# Design review: a nanobody against a sigma-70 region 2 protein

The target was an RNA polymerase sigma-70 region 2 domain-containing protein from Bacillaceae.

Target sequence: MQFEQLATQYTPMIHRIMNKLHIYKNKEDYHQIGLIALWEAHTKFDSAKGAFPPYAYSYIQGRILNALTKDAAFSDKPS

Starting nanobody, numbered sequentially along the chain: EVQLVESGGGVVQPGGSLRLSCVASRITVEKRFMAWYRQTPGNQRDWLATIFIGGPILYADSVKGRFTVSRDNAKNTVYLQMNSLRPEDTALYYCRDLTDGYWGQGTLVTVSS

Predicted complex (target, then binder):
Amino acid sequence: MQFEQLATQYTPMIHRIMNKLHIYKNKEDYHQIGLIALWEAHTKFDSAKGAFPPYAYSYIQGRILNALTKDAAFSDKPS
Amino acid sequence: EVQLVESGGGVVQPGGSLRLSCVASRITVEKRFMAWYRQTPGNQRDWLATIFIGGPILYADSVKGRFTVSRDNAKNTVYLQMNSLRPEDTALYYCRDLTDGYWGQGTLVTVSS
């Protein structure tokens, strides 16, 4: 339940990143990639080194960007 | 090549239960972010649940409390236990490897009296 609450809390951030990157097709896929990134950020975060929200933002954006690059190389593009 | 093969779909009465299986080849389900989706005709695929590596299982609100995901690592299989089924659960159900984006072929579930 703890991560489920975190996922709900960070869904707006994930959607903001998706909008910034112009992701309008396959949105559920990229939302799930964003949640995977949030989970990974949550497990790796070291509170001694800063605040979680900006760490999570960078981690989520990087993972979604990598997924976009992978799609552009081999498969469907947003339409 | 990676294959995900769903099975266990069928016709069931409202209130009934089904267990779907997703057998994977060429990947190890324990090391993947695995998910279940469903699709009704004319609509996009709807996300149902995701198993996080070393982490929790998240469920869509529409199925929370009725559906349970599990896995059997020895059989390289992910399961979807569906209870208290309703006509609106009628759909083609898909297993997906979210790590690399692979889809199964789907298994049909029909909930009808």

All structures and binding outcomes here were computational estimates, and none was measured.

## CDR3 beside target Gln32 and Ile36

The first variant carried L98V, shortening a CDR3 leucine that rested against target Gln32 and Ile36. In the prediction, L98V appeared to impair binding relative to the starting design, which remained the running best. The complex could not be modelled reliably, but valine may have covered this patch less fully.

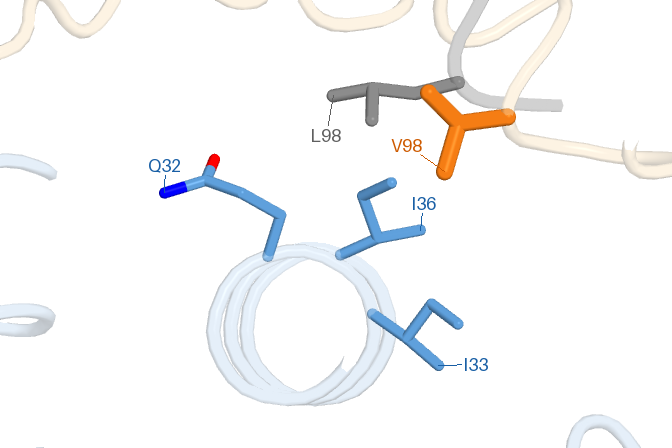
L98V is shown beside target Gln32, Ile33 and Ile36, with the old side chain gray, the new one orange and target residues blue. Only one of the repeated predictions is pictured each time, with dashes for its possible hydrogen bonds; some don't hold up in repeat predictions, and the text doesn't count them.

L98D replaced the same leucine, against target Gln32 and Ile36, with a short acid. The predicted outcome, with the running best as the point of comparison, was a large loss. No dependable pose emerged; burying a charge against target Ile36 would probably have been costly.

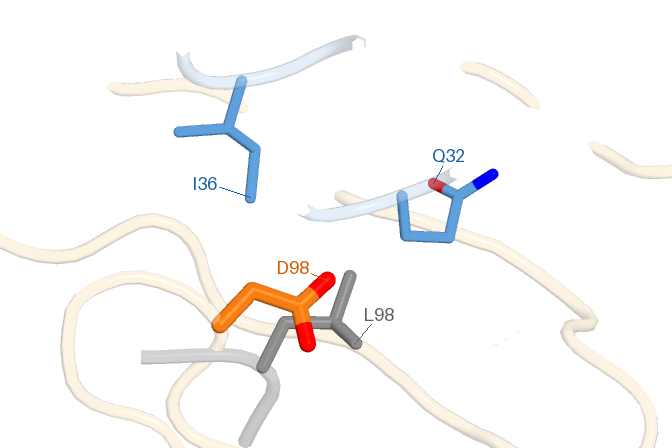
L98D is shown with target Gln32 and Ile36.

The next variant paired L98V with T99I, changing both the leucine on target Gln32 and Ile36 and a threonine that only grazed target Lys70. The computed consequence for complex formation was a gain, and the pair entered the running best. Val98 kept the leucine's partners, while Ile99 lay against target Ile36 and Arg63. Since L98V alone had lost ground, T99I evidently made the difference, perhaps by extending the nonpolar contact around target Ile36.

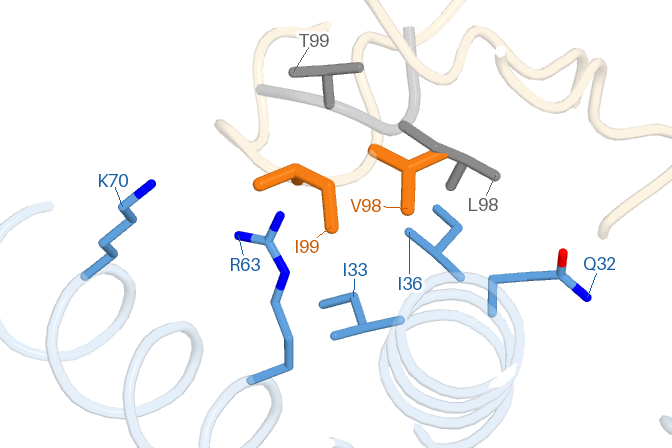
L98V and T99I are shown among target Gln32, Ile33, Ile36, Arg63 and Lys70.

## CDR1 and CDR2 around target Trp39

F52Q put a polar amide in place of the CDR2 ring that nestled among target Phe3, Leu35, Ile36 and Trp39. It appeared to impair predicted binding severely and was dropped. There was no trustworthy pose, but glutamine was presumably a poor match for such hydrophobic surroundings.

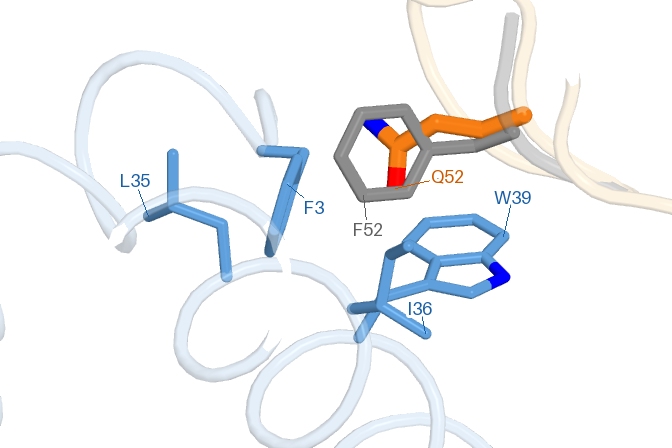
F52Q is overlaid on the earlier pose, with target Phe3, Leu35, Ile36 and Trp39.

F33M and P56E came together. Binder Phe33 had touched target Ile36, Trp39 and Glu40, and binder Pro56 had touched target Phe3 and Trp39. Against the running best, the modelled outcome was a large loss. The binder could not be placed with confidence. Losing a flat ring, bringing a charge near the target's aromatics, or both could have been responsible.

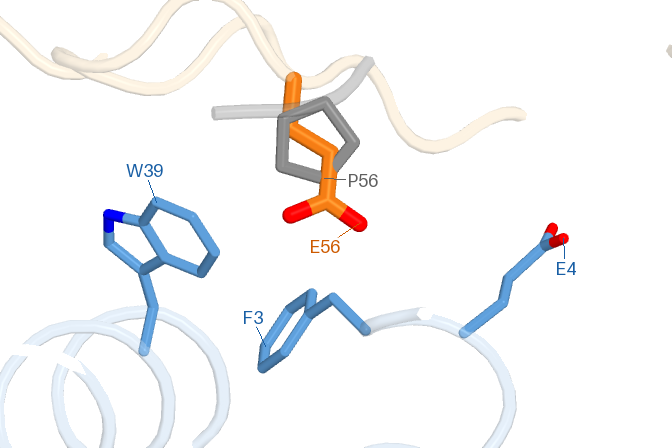
P56E is overlaid on the earlier pose, near target Phe3, Glu4 and Trp39.

F52G removed the side chain that met target Phe3, Leu35, Ile36 and Trp39. Its expected effect on complex formation was a large loss. No reliable structure resulted, though glycine probably left the hydrophobic patch uncovered and may have loosened CDR2.

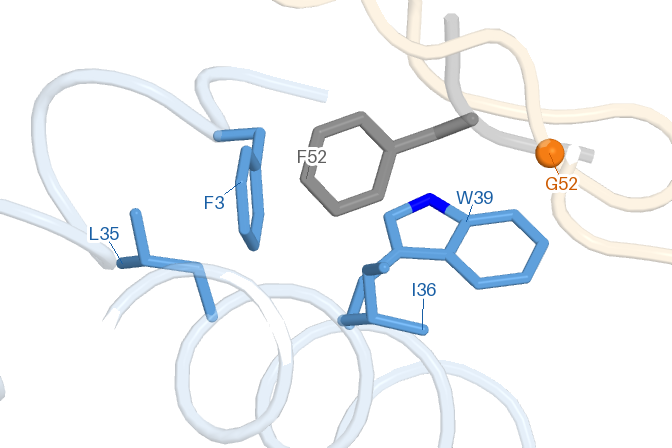
F52G is shown with target Phe3, Leu35, Ile36 and Trp39.

F52V changed the same ring, while the accompanying L58M replaced a leucine lying on target Phe3 and Glu4. The pair appeared to weaken modelled binding greatly. The new contacts could not be established. Valine plausibly lacked the ring's reach despite being nonpolar, but methionine's share in the result was unknown.

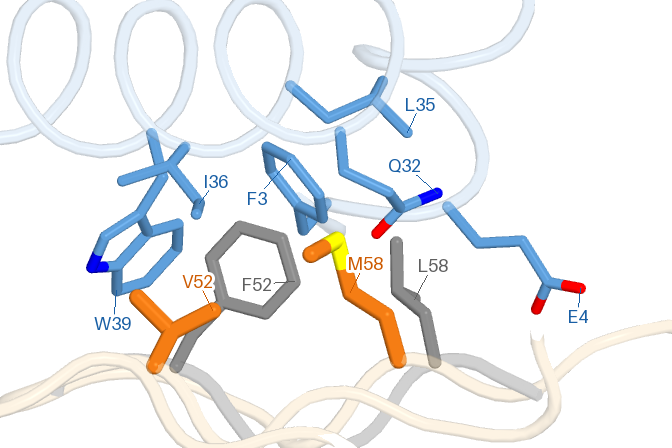
F52V and L58M are shown with target Phe3, Glu4, Leu35, Ile36 and Trp39.

F33G and R96K altered the CDR1 ring on target Ile36, Trp39 and Glu40 and a CDR3 arginine that lay against target Asp29 in a salt bridge. Relative to the running best, the predicted outcome was a large loss. Lys96 preserved the salt bridge and binder Val98 picked up target Ile33, but Gly33 scarcely reached target Ile36. The missing ring seemed the likelier cause, although neither substitution was tested alone.

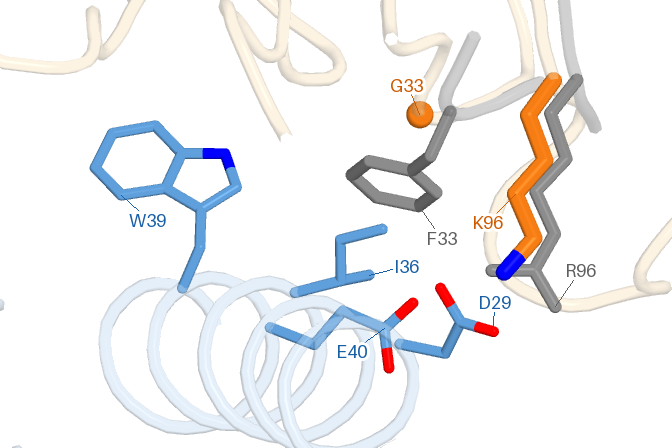
F33G and R96K are shown with target Asp29, Ile36, Trp39 and Glu40.

F52M and P56I exchanged two residues that shared target Phe3 and Trp39, with Phe52 also reaching target Leu35 and Ile36. The computed consequence for binding was a large loss. No convincing pose was found. Both replacements were hydrophobic, which suggested that side-chain shape or loop geometry mattered as well as nonpolar character.

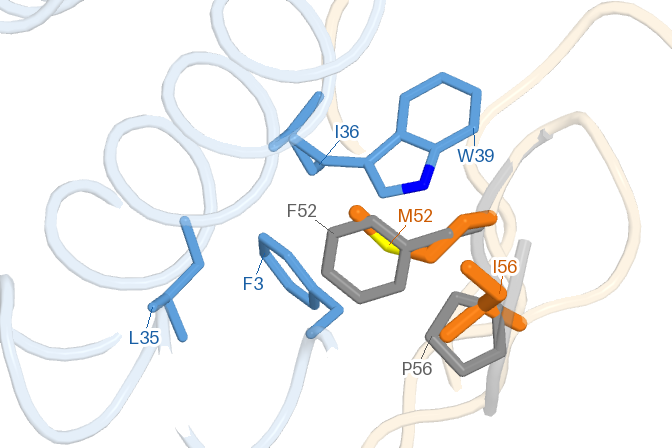
F52M and P56I are shown beside target Phe3, Leu35, Ile36 and Trp39.

F33Y added a hydroxyl to the binder ring that touched target Ile36, Trp39 and Glu40. It appeared to improve predicted binding and joined L98V and T99I in the running best. Tyr33 retained that packing and formed a hydrogen bond to target Glu40, although binder Tyr37 lost one to target Asp29. The benefit probably came from giving the nearby carboxylate a partner without giving up the aromatic surface.

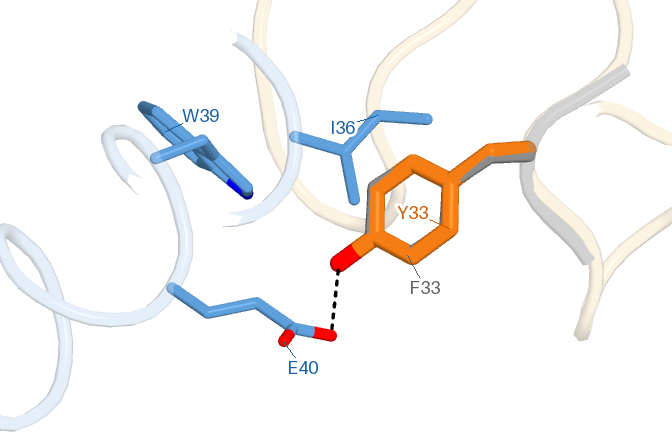
F33Y is shown with target Ile36, Trp39 and Glu40.

## CDR2 and CDR3, from target Trp39 to Lys70

I53P and I99T were introduced together. Binder Ile53 had made a backbone hydrogen bond to target Trp39, and binder Ile99 by then lay on target Ile33 and Ile36. Compared with the running best, the modelled outcome was a loss. Neither new residue held a steady contact, and the binder shifted. Its Tyr37 gained hydrogen bonds to target Asp29 and Gln32, while its Trp47 lost the one to Gln32. Binder Pro56 and Leu58 also slipped off target Trp39 and Glu4, respectively. Proline may have distorted CDR2, and threonine may have surrendered useful CDR3 packing.

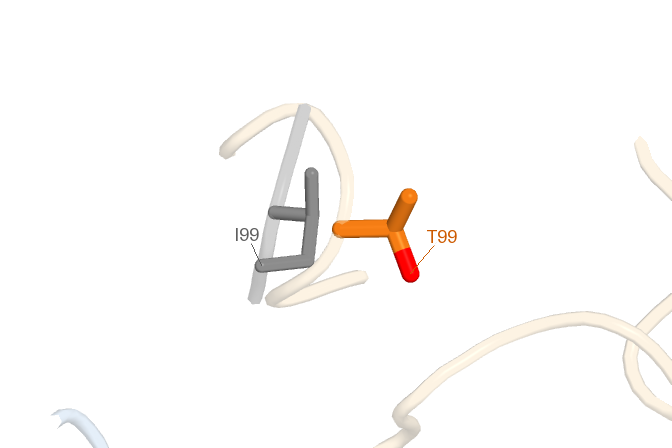
I99T is shown with the old binder overlaid on the new pose and no target residue near enough to draw.

F52R and P56L placed a cation in the position among target Phe3, Leu35, Ile36 and Trp39, and a leucine where proline had met target Phe3 and Trp39. The predicted effect on complex formation was a large loss. Without a credible pose, charge burial and a less rigid loop both remained possible explanations.

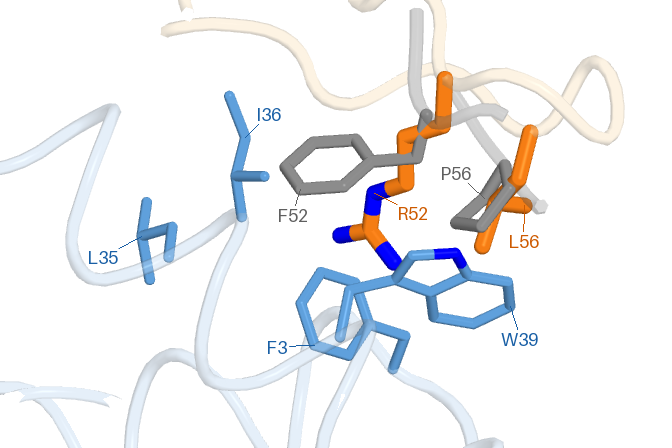
F52R and P56L are overlaid on the earlier pose, with target Phe3, Leu35, Ile36 and Trp39.

D100E and G101N lengthened the CDR3 acid paired with target Lys70 and replaced a glycine that had no consistent target contact. In the model, they appeared to improve binding, and both were carried forward. Glu100 kept the salt bridge, and Asn101 formed a hydrogen bond to target Asp71. At target Asp29, binder Arg96 traded its salt bridge for a hydrogen bond to the backbone, and binder Trp103 came into contact. A broader polar interface could have explained the gain, but the credit could not be divided between the substitutions.

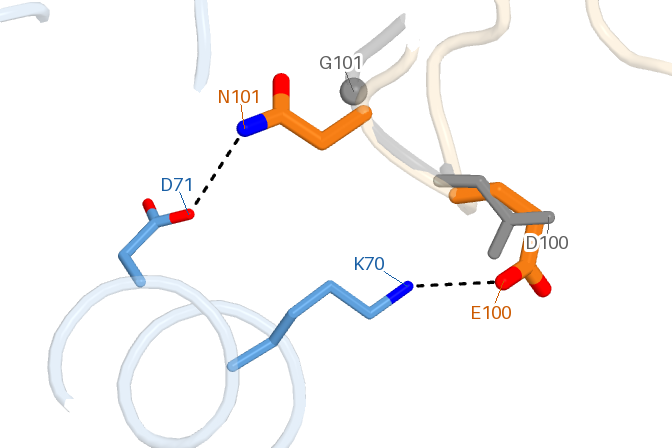
D100E and G101N are shown with target Lys70 and Asp71.

## The binder's aromatic positions and their surroundings

Y33G and R96H replaced the tyrosine on target Ile36, Trp39 and Glu40 and the arginine bonded to the backbone of target Asp29. With the updated running best as the reference, the predicted outcome was a large loss. Gly33 and His96 only brushed target Ile36 and Asp29, respectively, and binder Trp103 left Asp29. New contacts from binder Tyr37 to target Asp29 and binder Ile99 to target Ile33 apparently could not make up for the smaller side chains.

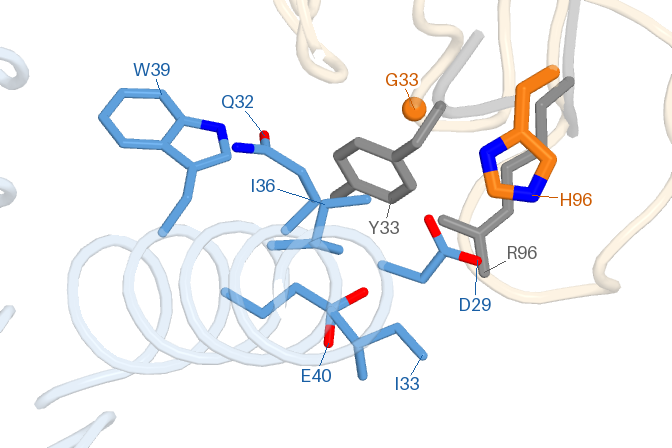
Y33G and R96H are shown with target Asp29, Gln32, Ile33, Ile36, Trp39 and Glu40.

F52Y and G55D added a hydroxyl to the ring among target Phe3, Leu35, Ile36 and Trp39, and an acid where glycine had skimmed target Trp39. The computed consequence for complex formation was a large loss. The binder moved, leaving Tyr52 in faint contact with target Lys20 and Gln61, and Asp55 with target Ser58 and Gln61. Binder Arg96 and Val98 lost target Asp29 and Gln32, respectively. The hydrophobic site may have had no room for a hydroxyl, or the loop may have needed glycine's backbone freedom.

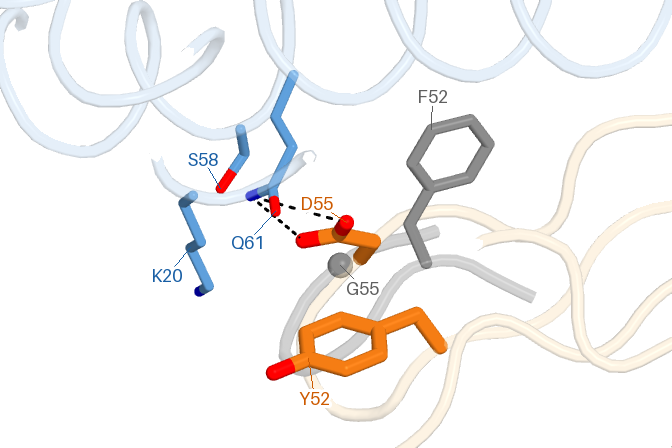
F52Y and G55D are shown near target Lys20, Ser58 and Gln61, with the old binder overlaid on the new pose.

Y33L and I53H changed the tyrosine that covered target Ile36 and Trp39 and bonded to Glu40, along with the isoleucine whose backbone bonded to Trp39. Together they appeared to impair predicted binding severely and were not kept. The pose was uncertain. Leucine could have supplied neither the ring nor the hydroxyl, though histidine may also have contributed.

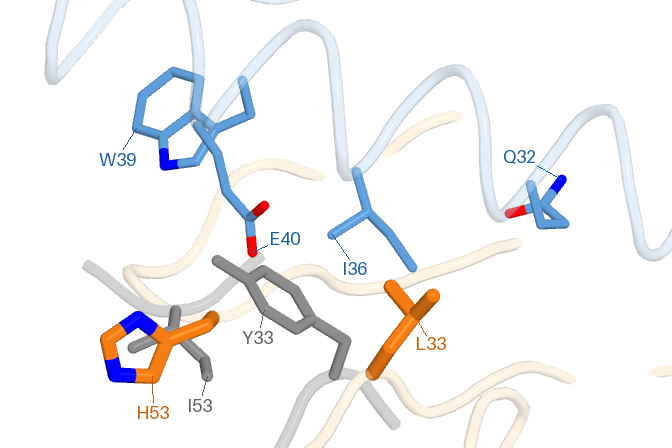
Y33L and I53H are shown with target Gln32, Ile36, Trp39 and Glu40.

## The whole interface

The best design combined F33Y, L98V, T99I, D100E and G101N. Its interface was modelled with confidence, and it was predicted to bind far better than the starting nanobody.

Final sequence: EVQLVESGGGVVQPGGSLRLSCVASRITVEKRYMAWYRQTPGNQRDWLATIFIGGPILYADSVKGRFTVSRDNAKNTVYLQMNSLRPEDTALYYCRDVIENYWGQGTLVTVSS

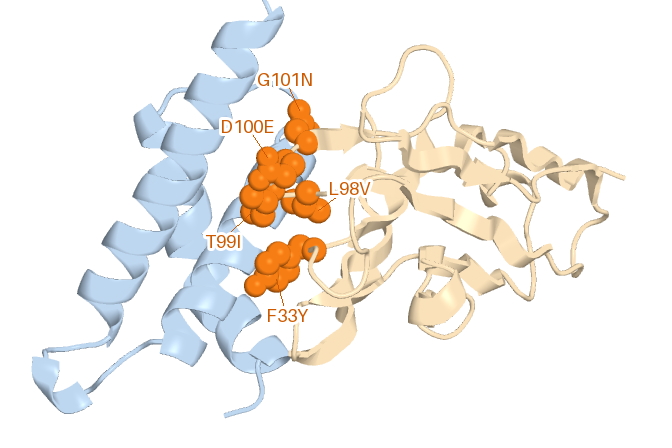
The final complex is shown with the target pale blue, the binder pale orange and the side chains that differ from the start as orange spheres.

The predictions favored aromatic rings at binder positions 33 and 52, both against target Ile36 and Trp39. Tyrosine suited position 33, where its hydroxyl could reach target Glu40. Phenylalanine suited position 52, beside target Phe3 and Leu35, and every variant that replaced it fared far worse, although only glutamine and glycine were tried alone. Binder Ile53, Gly55, Pro56 and Leu58 seemed worth retaining, on the weaker evidence of paired substitutions.

In CDR3, the predictions favored Arg96 at target Asp29, the nonpolar pair Val98 and Ile99 over target Ile36, and the polar pair Glu100 and Asn101 facing target Lys70 and Asp71. Other contacts in the final model were never tested by substitution: binder Trp47 and Thr50 hydrogen-bonded to target Gln32, while binder Arg45 and Lys64 formed salt bridges with target Asp29 and Glu4, respectively.

The changes to avoid, according to these predictions, were removing either aromatic ring, putting a polar side chain at binder position 52 or an acid at 98, and shortening Leu98 to valine without the neighboring isoleucine.